Researcher: What surface does this minibinder cover on its target, a DUF4911 domain-containing protein from Synergistaceae?

Target sequence: MKPEIAALHFTVPHKDIYYISWIIDAAEGIGFLQTDDAKAGKITIFSPNEQQRYLFELLAALRAEGVDIEEDKETEADERDNERQI

Starting binder: NNFFMSKKELAKLSRKIIKEAKRKGDIDGAVKFLFTKLKIQAGPESSVTERLVRKIIEIIIRR

The predicted pose of the binder on its target:
Amino acid sequence: MKPEIAALHFTVPHKDIYYISWIIDAAEGIGFLQTDDAKAGKITIFSPNEQQRYLFELLAALRAEGVDIEEDKETEADERDNERQI
Amino acid sequence: NNFFMSKKELAKLSRKIIKEAKRKGDIDGAVKFLFTKLKIQAGPESSVTERLVRKIIEIIIRR
């Protein structure tokens, strides 16, 4: 079964989690952000498949301004399966 | 009242302001207002700039 919502994992500077969280909340419908480890800057953004292009566009704008955002792709398939039934 | 809003309150206000700006077809006021609020809330260490806020708002309303 193909998920409608993807769980996307990132590492970001702790100081920027607030700002990134605001972006996700302000972009109604783009997803929601869960902080997995605030000290390590680990977050998960759950984004509907049709919204992911806009999500990555917002992240690219952040990167262009110097925010260090790294996507953590190691276990993406397994983590997505955990969230497919919403 | 104080200069800080909760993250939830700021996000809710942001959604209203962005929706109104989209309806009017002019985001300049929304950009300036939200940048001012975000700079206060995010503090001096943040990377937030008016340019970044404008880009973010443009992406949000374009989708």

Modeller: It covers two helical stretches and nearby loops. All structures and outcomes here are predicted, not measured. Each design mutates the template, the best binder so far.

Researcher: Binder L52 touches target Y19, A61, L62 and E65, and K55 touches A61. What does L52->V + K55->E do?

Modeller: Predicted affinity holds steady, so the template stays. Valine reaches only target L62 and E65, while glutamate still meets A61.

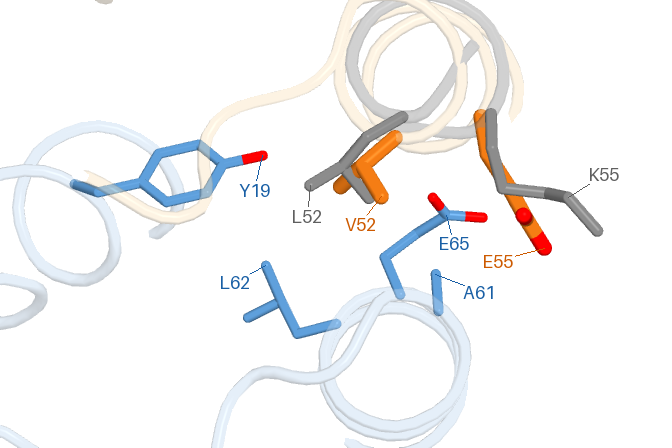
L52->V + K55->E near target Y19, A61, L62 and E65, with old side chains gray, new ones orange and target residues blue. Throughout, dashed lines are the polar contacts of just the one model drawn; a bond that most other predictions lack is treated as absent in the text.

Researcher: And A42->M, where alanine grazes target Y18?

Modeller: Predicted binding is about the same, and alanine stays. Methionine meets target Y19 as binder L38 loses it, perhaps an even trade.

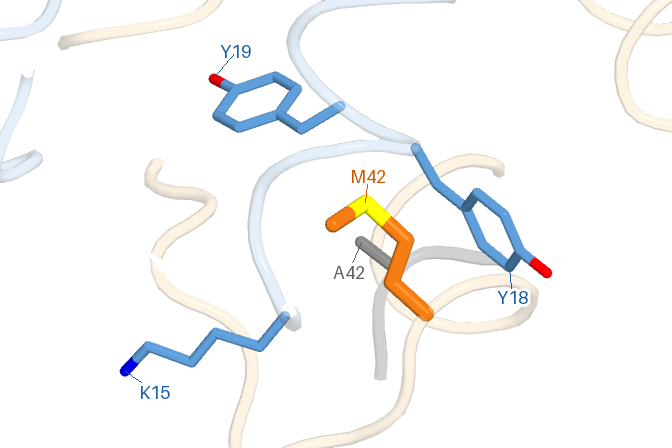
A42->M near target K15, Y18 and Y19.

Researcher: L38->F + V48->E? Both original residues touch target Y19, and L38 also meets W22.

Modeller: The pair is predicted to weaken binding and is dropped. Those contacts persist, but binder I56 loses target W22 and binder I60 loses target A26. Added bulk or charge could be responsible.

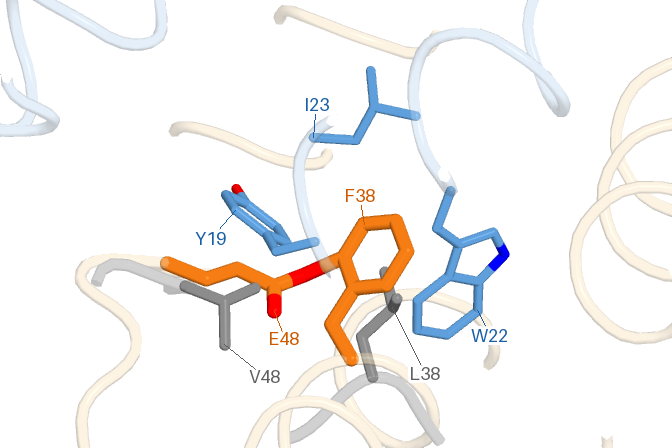
L38->F + V48->E near target Y19, W22 and I23.

Researcher: Binder R62 forms a salt bridge with target E57. What about R62->Y?

Modeller: The modelled interaction is about as strong, so arginine remains. Tyrosine finds no lasting partner, suggesting the bridge contributes little here.

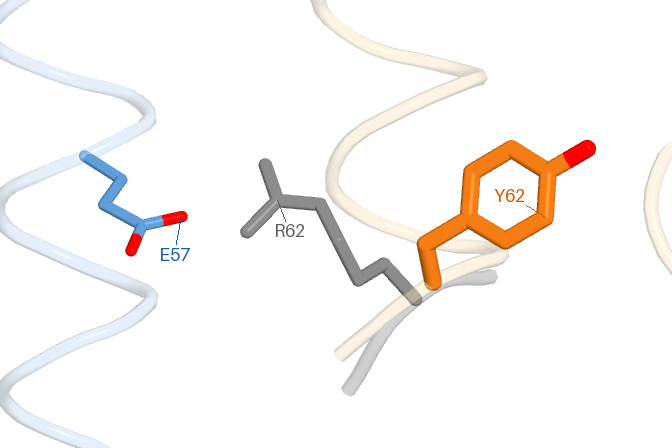
R62->Y near target E57.

Researcher: T49->S, in the loop brushing target E65?

Modeller: Predicted affinity hardly moves, and threonine stays. Serine makes the same marginal contact.

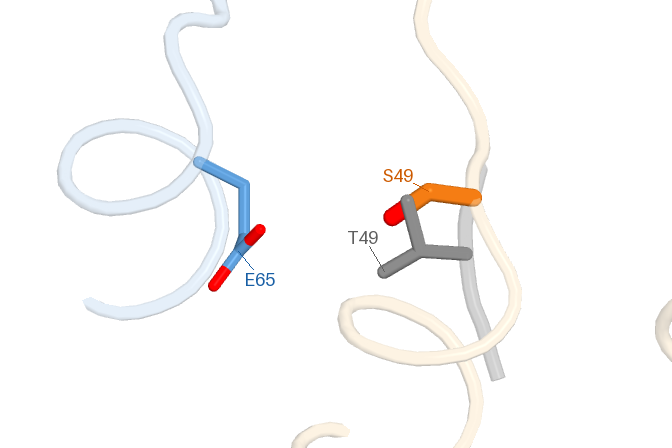
T49->S near target E65.

Researcher: I56->M, where the third helix rests against target W22, I23 and L58?

Modeller: Predicted binding is similar, leaving the template unchanged. Methionine loses W22 but retains the other two, which may suffice.

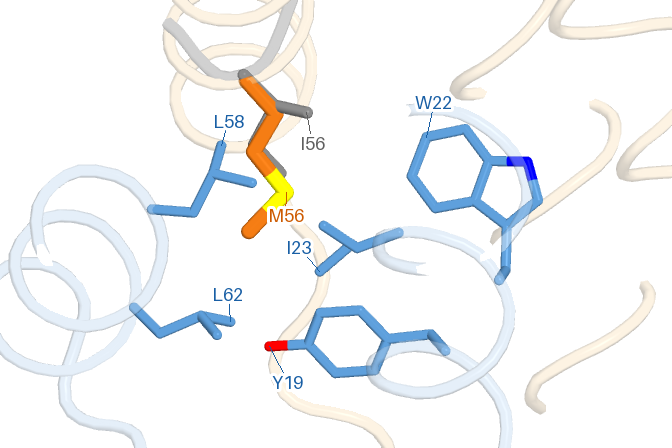
I56->M near target W22, I23 and L58.

Researcher: S46->L, at a loop serine skimming target D16?

Modeller: No real change in binding is predicted, so serine stays. Leucine reaches target Y19 without evident benefit.

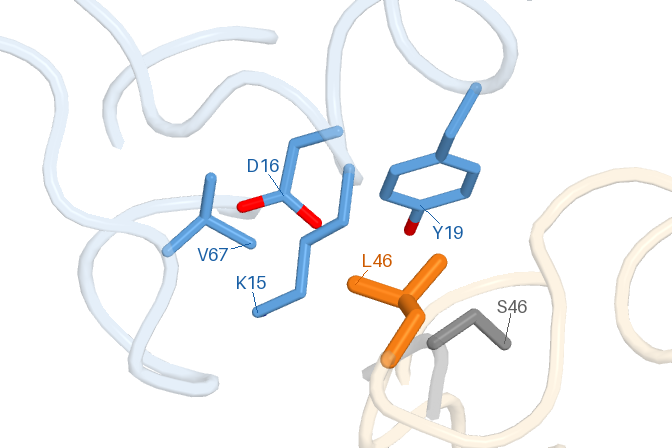
S46->L near target D16 and Y19.

Researcher: R63->M? This terminal arginine hydrogen-bonds to target Q51 and the backbone of A27 and E28, and leans on A27 and Y54.

Modeller: It is predicted to improve binding and enters the template. Methionine lies against target A27, I30 and Y54, a largely nonpolar patch that probably suits it better than a charged group. Binder K55 also gains a salt bridge to target E65.

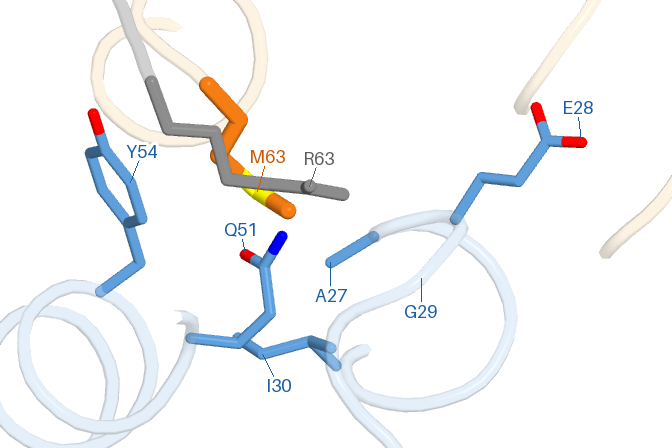
R63->M near target A27, I30, Q51 and Y54.

Researcher: L10->F + Q41->N? Leucine touches target W22, while glutamine contacts and hydrogen-bonds to target Y18.

Modeller: Predicted affinity increases, and both mutations carry forward. The partners are unchanged, so contacts alone don't explain it. Phenylalanine may fit the tryptophan better, but this design cannot separate the two mutations.

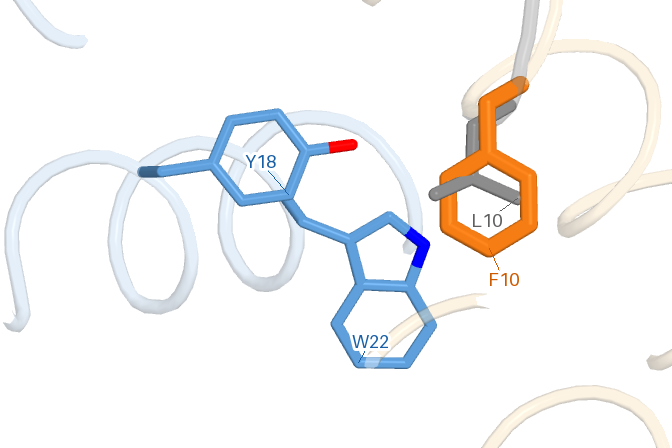
L10->F near target Y18 and W22.

Researcher: Binder S47 now hydrogen-bonds to target K15. How does S47->P fare?

Modeller: The modelled interaction gets stronger, making this the template. Proline settles against target Y19, E65 and V67, and may stiffen the loop. Binder K7 gains a salt bridge to target D25, although binder S14 and L38 lose target W22.

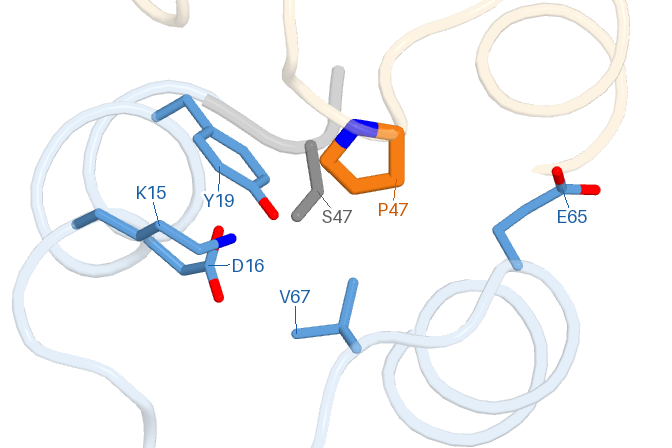
S47->P near target K15, Y19, E65 and V67.

Researcher: What about F10->L, with the first-helix phenylalanine now spanning target W22 and A26?

Modeller: Predicted affinity decreases sharply, so phenylalanine stays. Leucine keeps only W22. This isolates position 10, where the broad ring probably covers surface that leucine cannot.

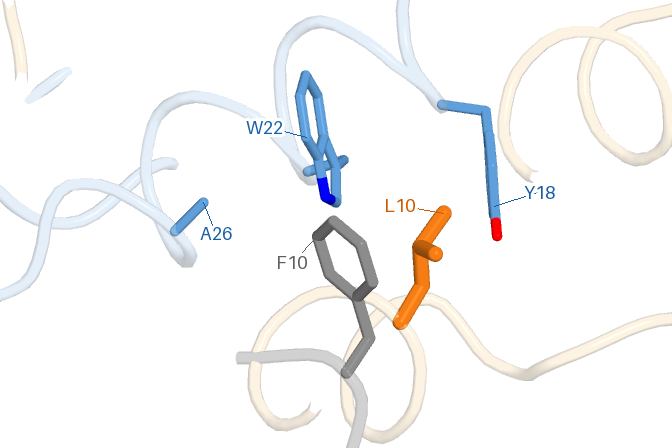
F10->L near target W22 and A26.

Researcher: A42->S, where alanine now sits against target Y19?

Modeller: That is predicted to impair binding severely and is set aside. Serine only skims Y19, and binder K7 loses its bridge to target D25. A hydroxyl may be poorly suited to this spot against the ring.

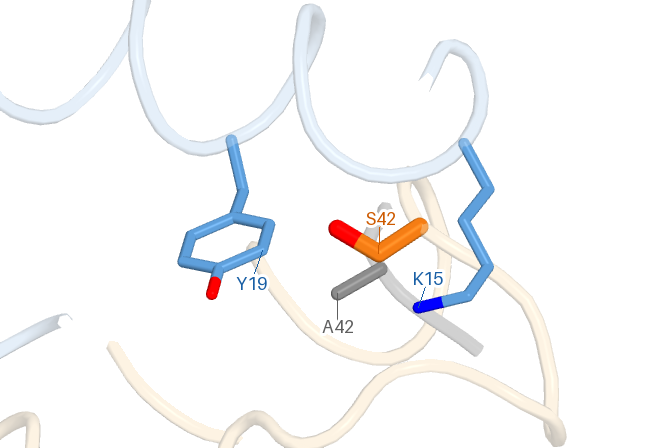
A42->S near target K15 and Y19.

Researcher: K7->Y? Lysine lies along target S21, W22 and D25, hydrogen-bonding to S21 and pairing with D25's charge.

Modeller: The modelled interaction gets much weaker, and lysine remains. Tyrosine touches all three plus target Y18, but makes neither polar bond. Extra contact apparently cannot replace them.

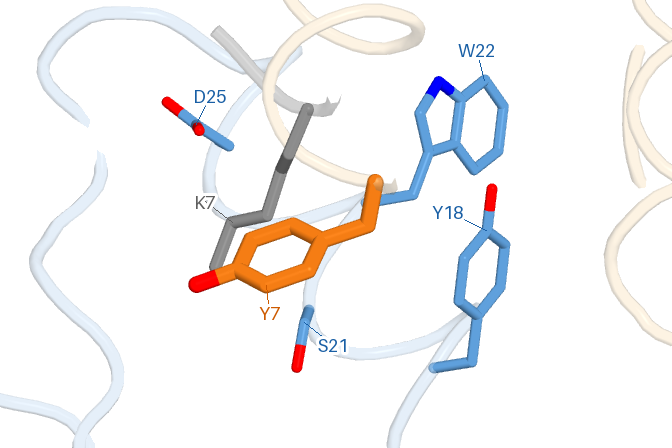
K7->Y near target Y18, S21, W22 and D25.

Researcher: L38->M, where the second-helix leucine now contacts target I23?

Modeller: It is predicted to diminish binding greatly, so leucine stays. Methionine meets target Y19 and W22 instead, while binder K7 and N41 lose W22. The longer chain may unsettle its neighbours.

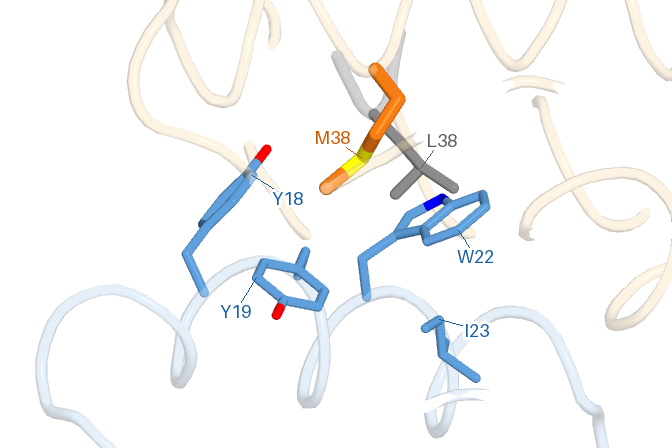
L38->M near target Y19, W22 and I23.

Researcher: M63->L, at the patch formed by target A27, I30 and Y54?

Modeller: Predicted affinity decreases steeply, and the template keeps methionine. Leucine retains A27 and Y54 but misses I30, suggesting that reach matters as well as hydrophobicity.

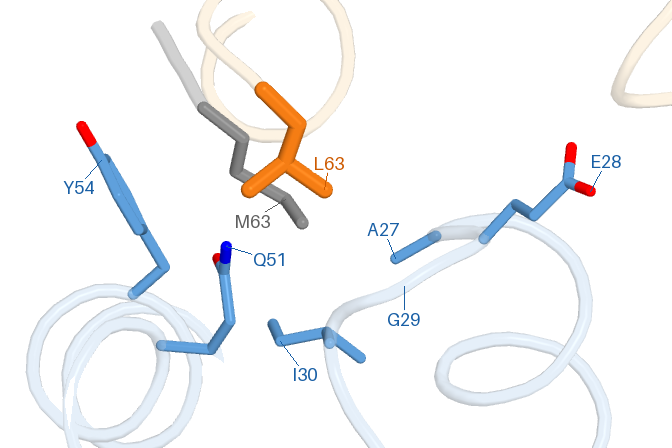
M63->L near target A27, I30 and Y54.

Researcher: A42->Y + L52->V? Alanine touches target Y19, and leucine covers target A61, L62 and E65.

Modeller: Together they are predicted to weaken binding greatly, and neither is kept. Tyrosine meets target Y18 and Y19, while valine retains only E65. Crowding or lost coverage could explain it, though valine was tolerated in an earlier pair on the starting template.

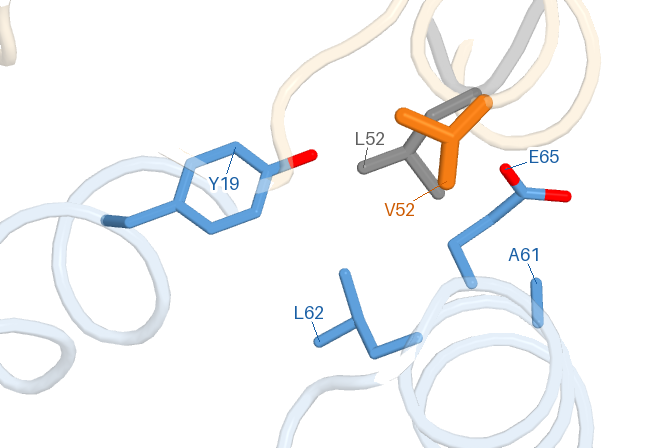
L52->V near target A61, L62 and E65.

Researcher: F10->V + R15->K? Phenylalanine contacts target W22 and A26, while arginine touches target E28 and hydrogen-bonds to the D25 backbone.

Modeller: The modelled interaction gets far weaker, so both are discarded. Valine misses A26, and lysine loses the hydrogen bond and scarcely reaches E28. Given F10->L, losing the ring could be enough, leaving lysine's share uncertain.

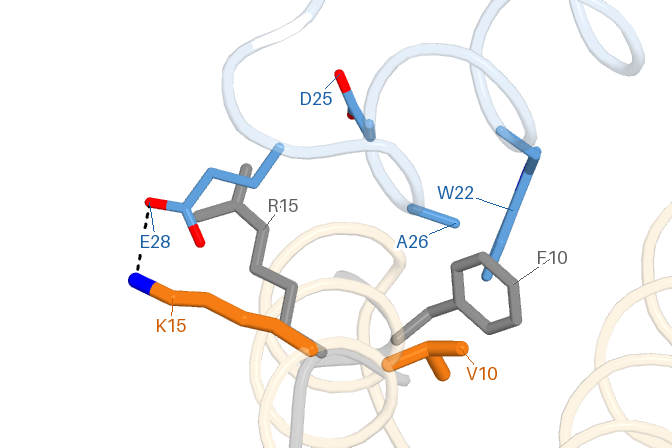
F10->V + R15->K near target W22, D25, A26 and E28.

Researcher: N41->V, where asparagine now rests on target W22?

Modeller: This is predicted to boost binding and joins the template. Valine contacts target Y18, Y19 and W22. That aromatic cluster probably prefers a compact hydrocarbon to a polar amide.

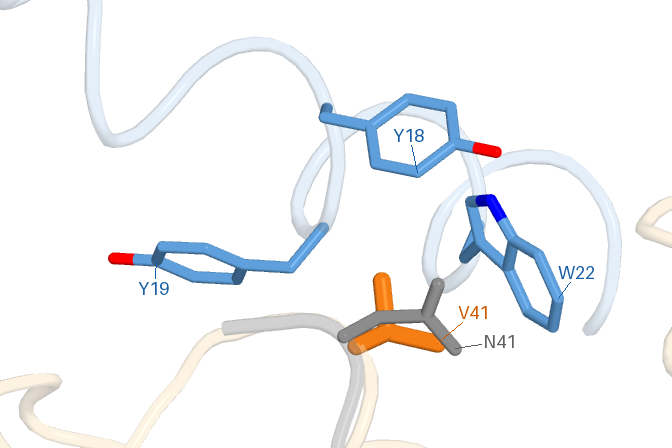
N41->V near target Y18, Y19 and W22.

Researcher: V41->N + K55->R? Valine occupies that cluster, and lysine just brushes target A61 and E65.

Modeller: Predicted affinity decreases by a wide margin, and the template stands. Asparagine keeps target Y18 and W22 but loses Y19, while arginine touches A61. Undoing the valine is a likely cause, though arginine may contribute.

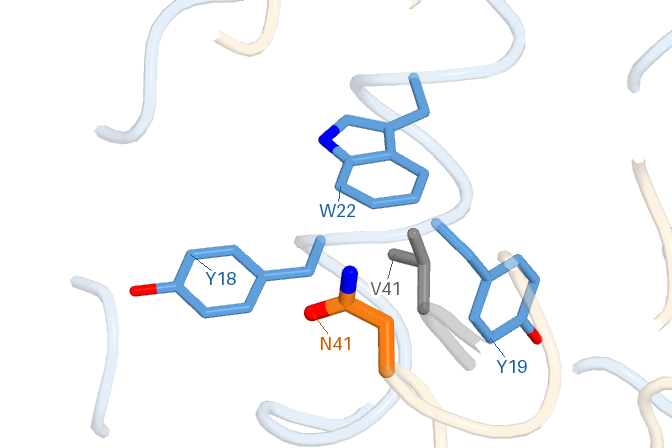
V41->N near target Y18, Y19 and W22.

Researcher: Which design comes out best overall?

Modeller: The one carrying L10->F + Q41->V + S47->P + R63->M. It is predicted to bind far more strongly than the start, and its interface is modelled with confidence.

Final binder: NNFFMSKKEFAKLSRKIIKEAKRKGDIDGAVKFLFTKLKIVAGPESPVTERLVRKIIEIIIRM

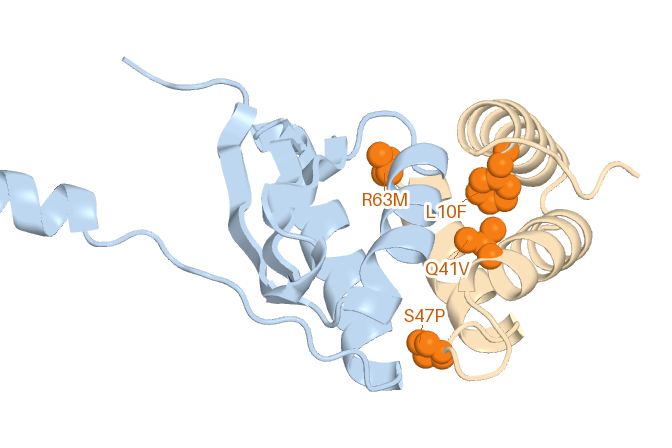
The final complex, with the target pale blue, the binder pale orange and side chains that differ from the start as orange spheres.

Researcher: What does this target want from a binder?

Modeller: The predictions favor closely fitted nonpolar side chains around target Y18, Y19, W22 and I23. On the binder, that means an aromatic ring at 10, leucine at 38, valine at 41 and alanine at 42, with proline at 47 reaching from target Y19 to V67. Binder L52, I56, I59 and I60 extend the nonpolar face, and a long, flexible methionine at 63 reaches target I30.

They also favor lysine at binder position 7, bonding to target S21 and D25. Binder R15 holds the backbone of that aspartate, though its own contribution is unresolved.

They disfavor smaller residues at 10, tyrosine at 7, methionine at 38, polar residues at 41 or 42, and leucine or arginine at 63. Extra contact alone does not assure stronger predicted binding, as the changes at 7 and 46 show, so each side chain should match the shape and chemistry of its own patch.